# Fitting a minibinder to a DUF4365 domain-containing protein

This site on a DUF4365 domain-containing protein from Henunavirus poses a problem of mixed chemistry. Nonpolar side chains on its strands lie alongside prolines, tyrosines, amides and carboxylates in the neighbouring loops and helices. A binder has to cover the greasy surface while leaving each polar group either a partner or access to water.

Target sequence: MSQVSTETPEQILGREPAALERQALGDNFIPFHRIGDYVEGNHETGNGEIDAIVLFKIPNQGYVWACRFKGGTDYYPQDYLKKVAKPV

Starting design, a helical minibinder of 90 residues: NKFDKEYIFFRKKFRKAFREVKDGEGDKEELIEIMAEVIPDRKEAEKVYDEIIEETKDLDDKEIKKKLKELTKDIPELSFMMNTRMILLQ

Predicted complex (target, then binder):
Amino acid sequence: MSQVSTETPEQILGREPAALERQALGDNFIPFHRIGDYVEGNHETGNGEIDAIVLFKIPNQGYVWACRFKGGTDYYPQDYLKKVAKPV
Amino acid sequence: NKFDKEYIFFRKKFRKAFREVKDGEGDKEELIEIMAEVIPDRKEAEKVYDEIIEETKDLDDKEIKKKLKELTKDIPELSFMMNTRMILLQ
Repeated sequence: MSQVSTETPEQILGREPAALERQALGDNFIPFHRIGDYVEGNHETGNGEIDAIVLFKIPNQGYVWACRFKGGTDYYPQDYLKKVAKPV
Repeated sequence: NKFDKEYIFFRKKFRKAFREVKDGEGDKEELIEIMAEVIPDRKEAEKVYDEIIEETKDLDDKEIKKKLKELTKDIPELSFMMNTRMILLQ
């Protein structure tokens, strides 16, 4: 029997998913991160809170989940980001 | 980084195809096909093509570079491929 997730696609992404995003989530391709997670990027981006998660295609690599930092405009593949403890 | 090669290659293809279209020697379809590699809806890729060409039609090369960066910020799939800074730490 398959395990049923308690999170809906809308809950995971914090918005109405596009068709391809809904399909990816239905195929159990789930983002590592969630909206509101505090993550570490690199020296140029620094650390920050994720405020968007979007499915993008990279040519010759397929689809990847990518995250945007709160206050930023650029998206980074989730693989570049590590969840870290939020500063106190 | 494992995606850096794909960013570099896509950016080179896009810039070359765009320059060829602007010079009157390029194939509109080739540039649309490049954008369609990352924009799932082909009709949306065609609409993006029309917008980019219209917004850059009377600009010199320096102005085009700046405008293209601005335009792609509002087109998430292109912004992801064209504007995301490659991470040098792996």

All structures and binding effects described here are computed, and none is measured. Each candidate is made from the running best and compared with it.

## 1. F3Y+Y7E+L89I

Next to the starting design, the F3Y+Y7E+L89I variant is predicted to bind far worse. It has no reliable placement on the target, so only the old contacts can guide us. Binder Phe3 lies against target Ile58, Gln61, Val64, Pro77 and Tyr80, binder Tyr7 grazes that same proline and tyrosine, and binder Leu89 meets target His43. A carboxylate at position 7 could be costly beside nonpolar surface, but the three mutations cannot be separated. The starting design stays.

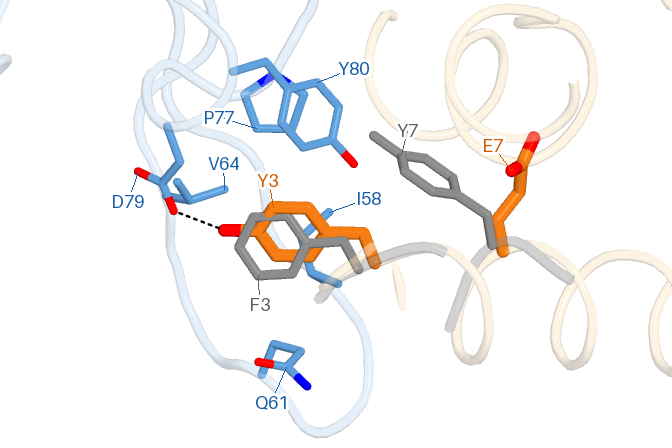
F3Y and Y7E near target Ile58, Pro77 and Tyr80, with old side chains gray, new ones orange and target residues blue. Here and below, any dashes link polar atoms that lie close in one sampled model; some don't hold up in repeat predictions, and the text doesn't count them.

## 2. F3Y+T84M+L88F

The binder with F3Y+T84M+L88F is a stronger predicted hit than the running best. Its Tyr3 keeps the phenylalanine's contacts and adds hydrogen bonds to target Asp79 and, through the backbone, Tyr80. In the binder's C-terminal loop, Met84 gives up threonine's hydrogen bond to the backbone of target Tyr75 but reaches Tyr80 as well as Tyr76. Binder Phe88 covers target Gly41, Asn42, Tyr76 and Tyr80, where leucine has no lasting contact.

Better coverage of the target tyrosines is a plausible reason, though no single mutation can take the credit. All three are carried forward.

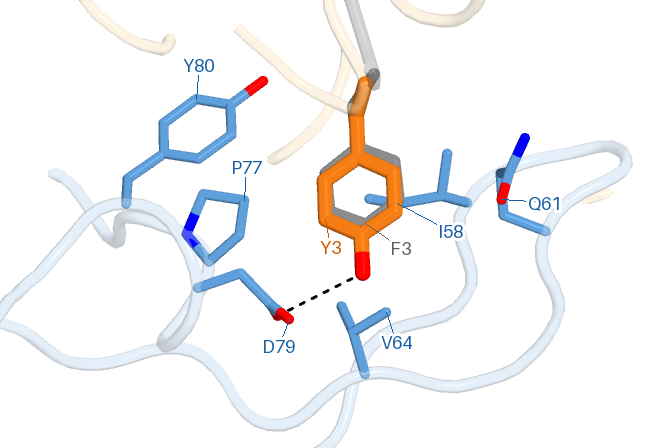
F3Y among target Ile58, Gln61, Val64, Pro77, Asp79 and Tyr80.

## 3. Y3E+D4S+P76V

With Y3E+D4S+P76V, interaction with the target is expected to be strongly disfavoured. No trustworthy complex emerges. The binder loses the Tyr3 ring, the Asp4 side chain that hydrogen-bonds to target Tyr80, and the Pro76 that rests on target Phe56. I suspect Glu3 most, since it would bring negative charge close to both nonpolar surface and target Asp79, but its effect is not isolated. The candidate is dropped.

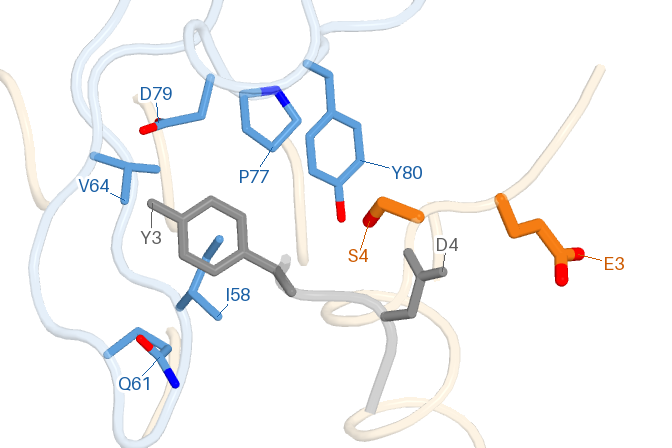
Y3E and D4S laid onto the earlier design's pose, near target Ile58, Val64, Asp79 and Tyr80.

## 4. E6K+E77K

Put simply, E6K+E77K is predicted to make this binder stick much less tightly. In the running best, binder Glu6 lies along target Ile58 and Gln61 and hydrogen-bonds to Asn60, while binder Glu77 leans on target Phe56. With both charges reversed, the binding mode becomes uncertain. Either reversal could be responsible, and neither is kept.

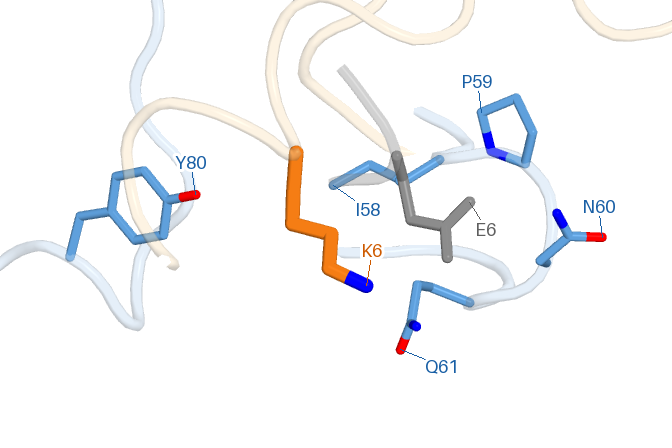
E6K laid onto the earlier design's pose, beside target Ile58, Pro59, Asn60 and Gln61.

## 5. Y7F

Against the target, the Y7F variant is computed to perform better than the running best. Tyr7, in the binder's first helix, contacts target Pro77, whereas Phe7 reaches both Pro77 and Ile58. Only a hydroxyl has gone, so the likely explanation is that a plain ring settles between these nonpolar residues with no polar group to strip of water. Y7F joins the running best.

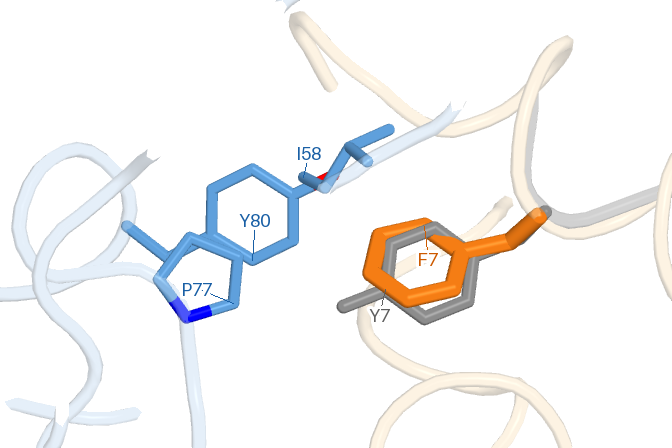
Y7F with target Ile58, Pro77 and Tyr80.

## 6. F9E+K12R+K22R

Next to the running best, the F9E+K12R+K22R variant is predicted to bind about equally well. All three positions are in the binder's first helix, and none holds a contact with the target before or after, which probably explains why even replacing a ring with a charge matters little. Binder Ile87 picks up target Asn42 without evident benefit. The mutations are left behind.

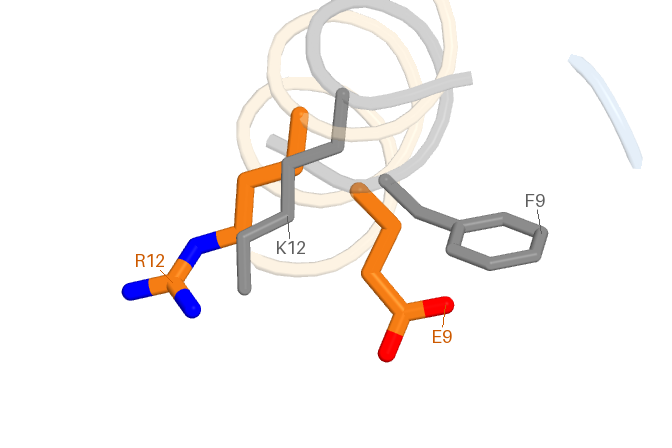
F9E and K12R, with no target residue close enough to draw.

## 7. F7Y+E77D+F80L

Under F7Y+E77D+F80L, the modelled interaction is heavily disfavoured. The variant cannot be placed with confidence and is discarded. It restores the hydroxyl at binder position 7, shortens the Glu77 side chain that meets target Phe56, and shrinks Phe80 in the binder's fifth helix. That ring spans target Phe56, Ile58, Val64, Ala66, Tyr75 and Pro77, a surface leucine would struggle to fill. Each change could contribute.

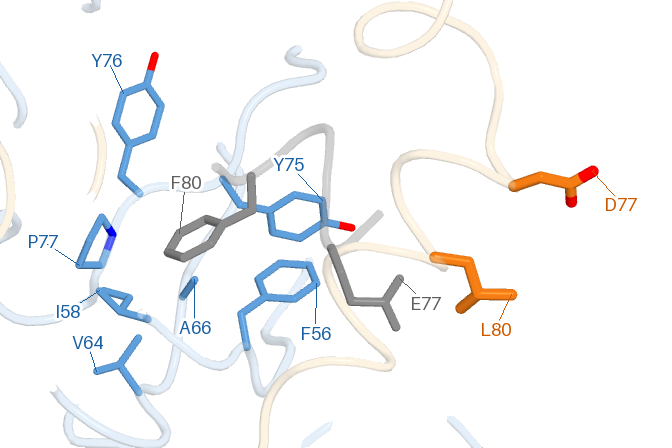
F80L and E77D laid onto the earlier design's pose, against target Phe56, Ile58, Val64, Ala66 and Tyr75.

## 8. I87W+L89E

In short, I87W+L89E is expected to leave the binder sticking much as before. Binder Ile87 contacts target His43 and Glu44, while Trp87 spreads over target Gly41, Asn42, Thr45, Tyr76, Tyr80 and Leu81. However, binder Phe88 loses target Gly41, Thr45 and Tyr76, so the neighbouring rings seem to compete for one surface. Binder position 89 only brushes the target in either form. The running best is unchanged.

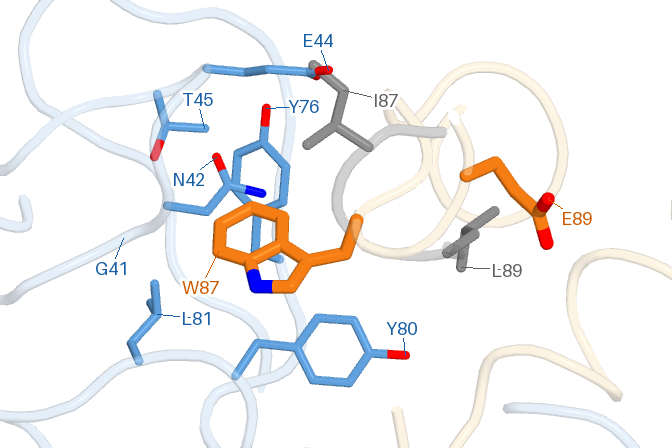
I87W and L89E near target Gly41, Asn42, Glu44, Thr45, Tyr76 and Tyr80.

## 9. D4Q+E6R+I87A

The D4Q+E6R+I87A variant is predicted to perform on par with the running best. Binder Gln4 loses aspartate's hydrogen bond to target Tyr80, and binder Ala87 only skims the surface. Binder Arg6 still lies along target Ile58 and Gln61 and now hydrogen-bonds to the backbone of Asn60, suggesting that this position can work without a negative charge. Elsewhere, binder Glu37 gains target Pro59, while binder Phe7 and Met84 lose target Pro77 and Tyr80 respectively. Nothing is carried forward.

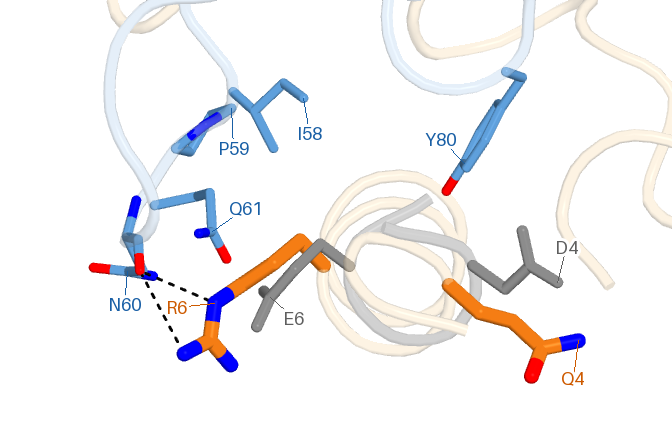
E6R and D4Q with target Ile58, Asn60, Gln61 and Tyr80.

## 10. K12R

The binder with K12R is a comparable predicted hit to the running best. Neither lysine nor arginine at this first-helix position engages the target, and the charge is conserved. As in candidate 6, binder Ile87 gains target Asn42 to no apparent effect. Lysine stays.

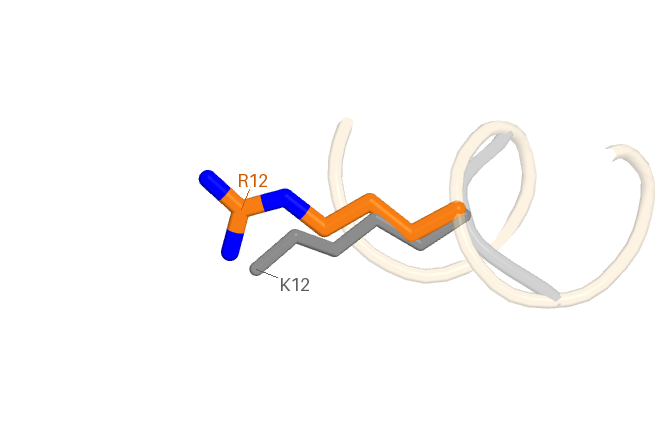
K12R, with no target residue near enough to show.

## 11. K2M+P40D

Compared with the running best, the K2M+P40D variant binds about equally well in the prediction. These loop mutations trade chemistry in opposite directions. Binder Met2 replaces a salt bridge to target Asp79 with simple packing. Binder Asp40 gives up proline's contact with target Leu20 for a salt bridge to Lys57 and a hydrogen bond to Tyr63. Binder Glu37 also gains target Pro59, and binder Phe88 loses target Thr45. The effects may cancel or may each be small, and the pair is not adopted.

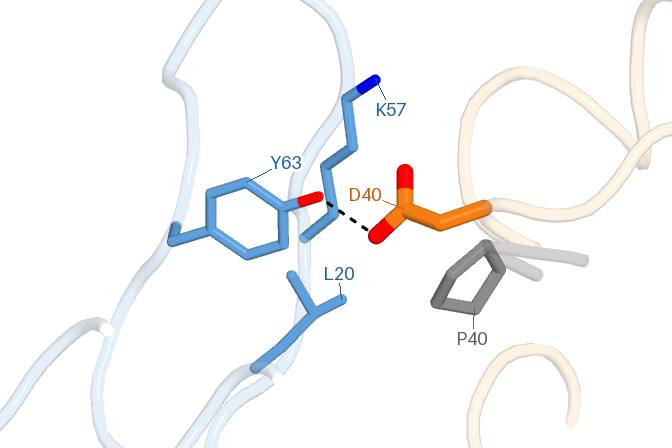
P40D with target Leu20, Lys57 and Tyr63.

## 12. E77K

With E77K alone, interaction with the target is predicted to be strongly disfavoured. No dependable binding mode remains, so this reversal would suffice to account for candidate 4. The contacts do not explain the size of the loss, since binder Glu77 simply rests against target Phe56, with no salt bridge across the interface. It may matter for local electrostatics or for holding the fifth helix in place. Glutamate is retained.

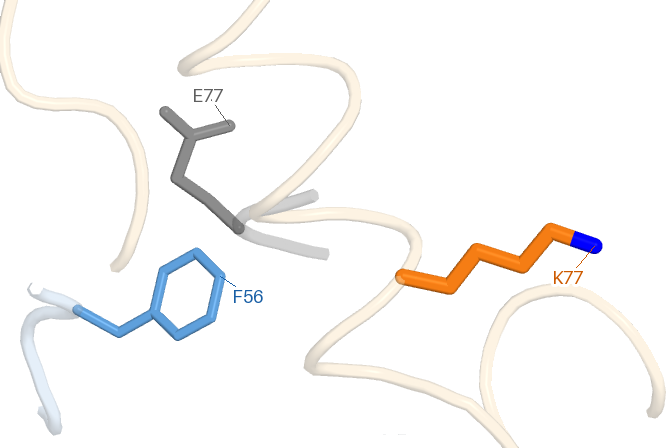
E77K laid onto the earlier design's pose, beside target Phe56.

## 13. K2L+P76K+I87L

K2L+P76K+I87L is expected to make the binder stick far less tightly. Its position on the target is unresolved, and it is dropped. The mutations replace binder Lys2, which pairs with target Asp79, binder Pro76 on target Phe56, and binder Ile87 on target His43 and Glu44. Positions 2 and 87 tolerate other replacements, so suspicion falls on Lys76, another positive charge near target Phe56, although it is not tested alone.

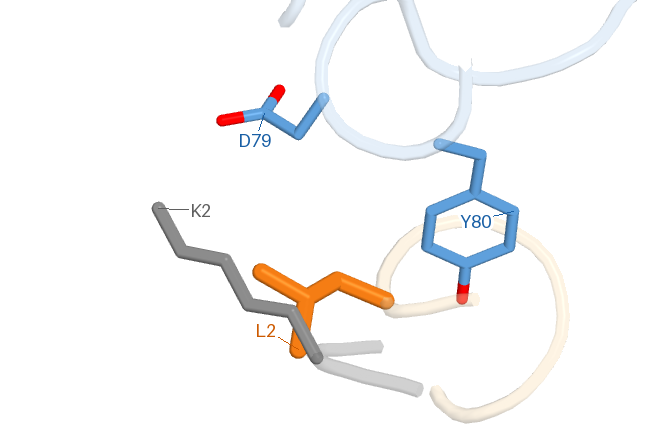
K2L laid onto the earlier design's pose, near target Asp79 and Tyr80.

## 14. N1V+M81F

Against the target, the modelled N1V+M81F variant performs far worse than the running best. Binder Val1 exchanges asparagine's packing against target Tyr80 for a backbone hydrogen bond. In the fifth helix, binder Phe81 keeps methionine's contacts with target Ile58 and Pro59 and adds Lys57. Yet binder Tyr3 loses target Gln61, and binder Phe7 loses target Ile58. The rigid new ring may displace the first helix, though the terminal mutation could also contribute. Neither is kept.

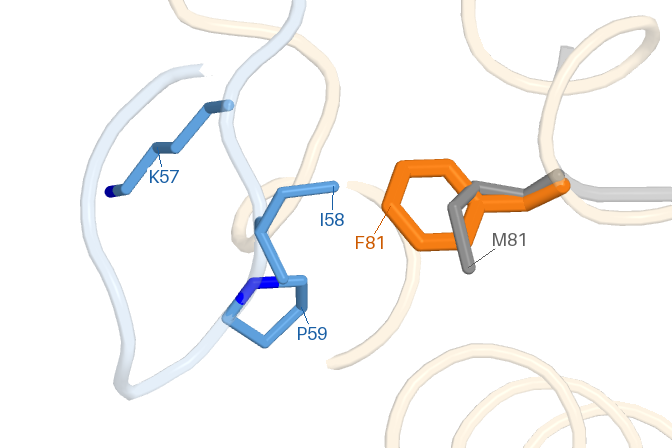
M81F against target Lys57, Ile58 and Pro59.

## 15. I53M

Next to the running best, the I53M variant is computed to bind about as well. Position 53, in the binder's third helix, makes no persistent target contact with either side chain, so this exchange of nonpolar residues presumably leaves the interface alone. Isoleucine stays.

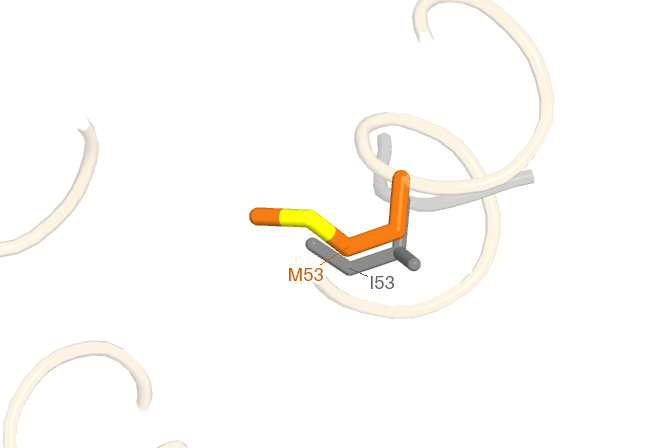
I53M, with no target residue close enough to appear.

## 16. R85A

The binder with R85A is predicted to be a hit comparable to the running best. Arg85, in its C-terminal loop, forms a salt bridge with target Glu44, whereas alanine has no lasting contact. Binder Ile87 meanwhile shifts from target Glu44 to Tyr76. The bridge appears dispensable, perhaps because water competes well for both charges or because the repacking compensates. The running best keeps arginine.

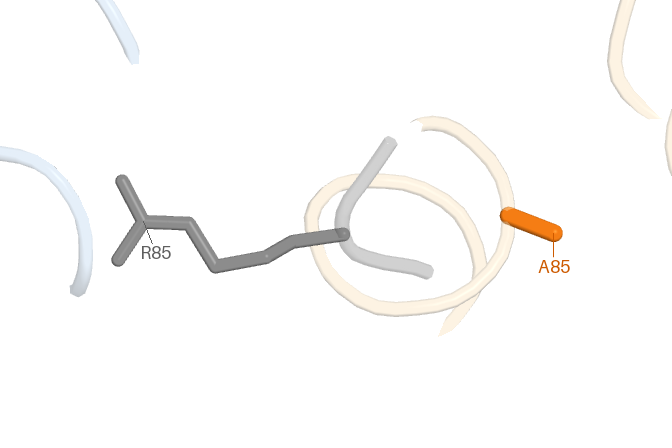
R85A, with the old binder laid onto the new pose and no target residue close enough to draw.

## 17. F7Y+R85A

Under F7Y+R85A, binding is expected to be strongly disfavoured. Binder Tyr7 keeps target Pro77 but loses Ile58, the salt bridge to target Glu44 disappears again, and binder Phe88 leaves target Gly41. Since R85A alone is neutral, the hydroxyl is the likely cause, mirroring candidate 5, although the two mutations may compound each other. Both are discarded.

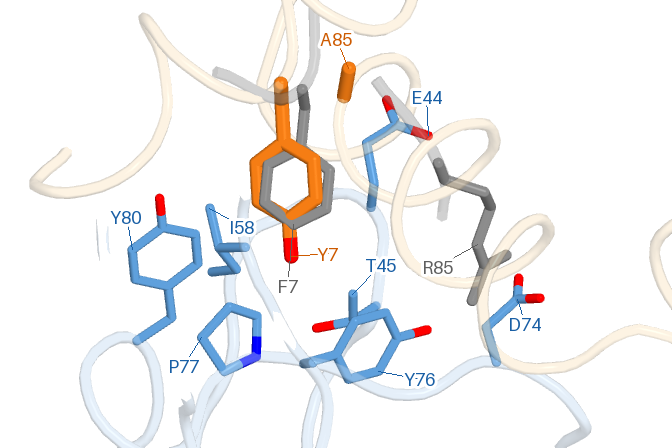
F7Y and R85A with target Glu44, Ile58, Tyr76, Pro77 and Tyr80.

## 18. D4S+T72I

Put simply, D4S+T72I is predicted to make this binder stick more tightly. Binder Asp4 hydrogen-bonds to target Tyr80, which Ser4 only grazes, and position 72 in the binder's fourth helix has no sustained target contact before or after. The N-terminus rearranges: binder Lys2 takes over the backbone hydrogen bond to target Tyr80 from binder Tyr3, which also stops packing there. Binder Met81 loses target Ile58.

These contacts do not explain the gain. Serine might ease the start of the first helix, or isoleucine might steady the binder's fold. Both mutations are carried forward.

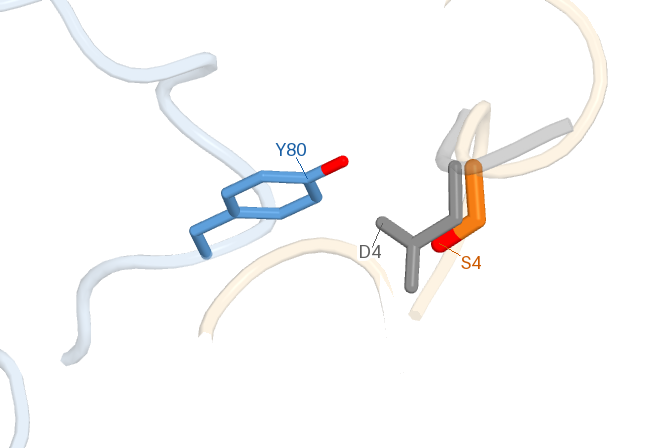
D4S beside target Tyr80.

## 19. Y3R+E37K+R85M

Against the target, the Y3R+E37K+R85M variant is computed to perform far worse than the running best. It yields no credible bound arrangement and is dropped. Binder Tyr3 covers target Ile58, Gln61, Val64 and Pro77, binder Glu37 meets target Pro59, and binder Arg85 supplies the apparently dispensable salt bridge. As in candidate 3, a charge replacing the ring at position 3 is the natural suspect, but the other mutations cannot be cleared.

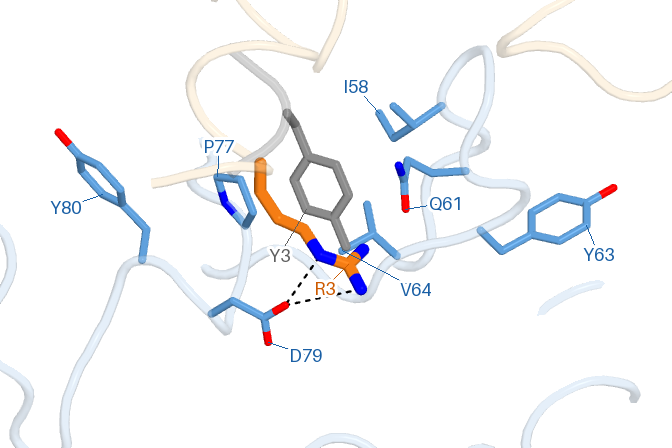
Y3R among target Ile58, Gln61, Val64, Pro77 and Tyr80.

## What this target wants

The overall best is candidate 18, which carries F3Y+D4S+Y7F+T72I+T84M+L88F. It is predicted to bind far better than the starting design, with a confidently modelled interface.

Final sequence: NKYSKEFIFFRKKFRKAFREVKDGEGDKEELIEIMAEVIPDRKEAEKVYDEIIEETKDLDDKEIKKKLKELIKDIPELSFMMNMRMIFLQ

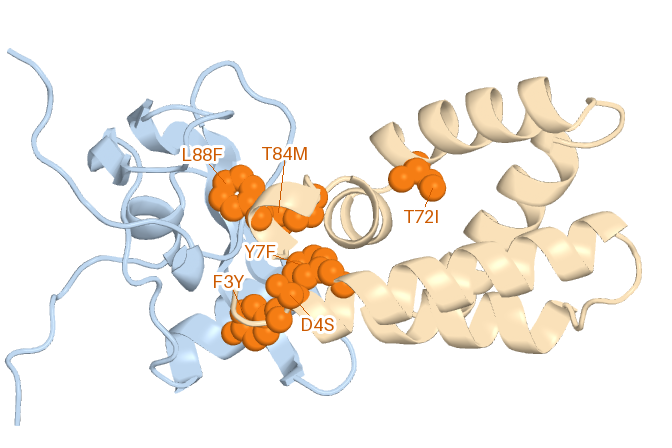
The final complex, with the target pale blue, the binder pale orange and side chains that differ from the start as orange spheres.

The predictions favour aromatic cover over the target's nonpolar patch of Phe56, Ile58, Val64, Ala66 and Pro77. Binder Phe80 spans it, with Tyr3 and Phe7 alongside. The clearest preference is at position 7, for phenylalanine over tyrosine. Position 3 accommodates either ring, although the case for rings at 3 and 80 rests on contacts and combined mutations.

Around this centre, the favoured designs keep binder Pro76 and Glu77 against target Phe56, and a flexible Met81 against target Pro59. Binder Met84 and Phe88 supply nonpolar bulk over target Tyr76 and Tyr80. Their predicted benefit is shared with F3Y, just as that of binder Ser4 and Ile72 belongs to the pair.

The predictions argue directly against lysine at binder position 77 and, less conclusively, against charges at 3, 7 and 76, leucine at 80 and phenylalanine at 81. Binder positions 2, 6, 40, 85 and 87 each accept some substitution, but rearranged salt bridges and extra bulk at these edges bring no computed gain. What the predictions favour first is a closely fitted, uncharged aromatic centre, with binder Glu77 preserved beside it.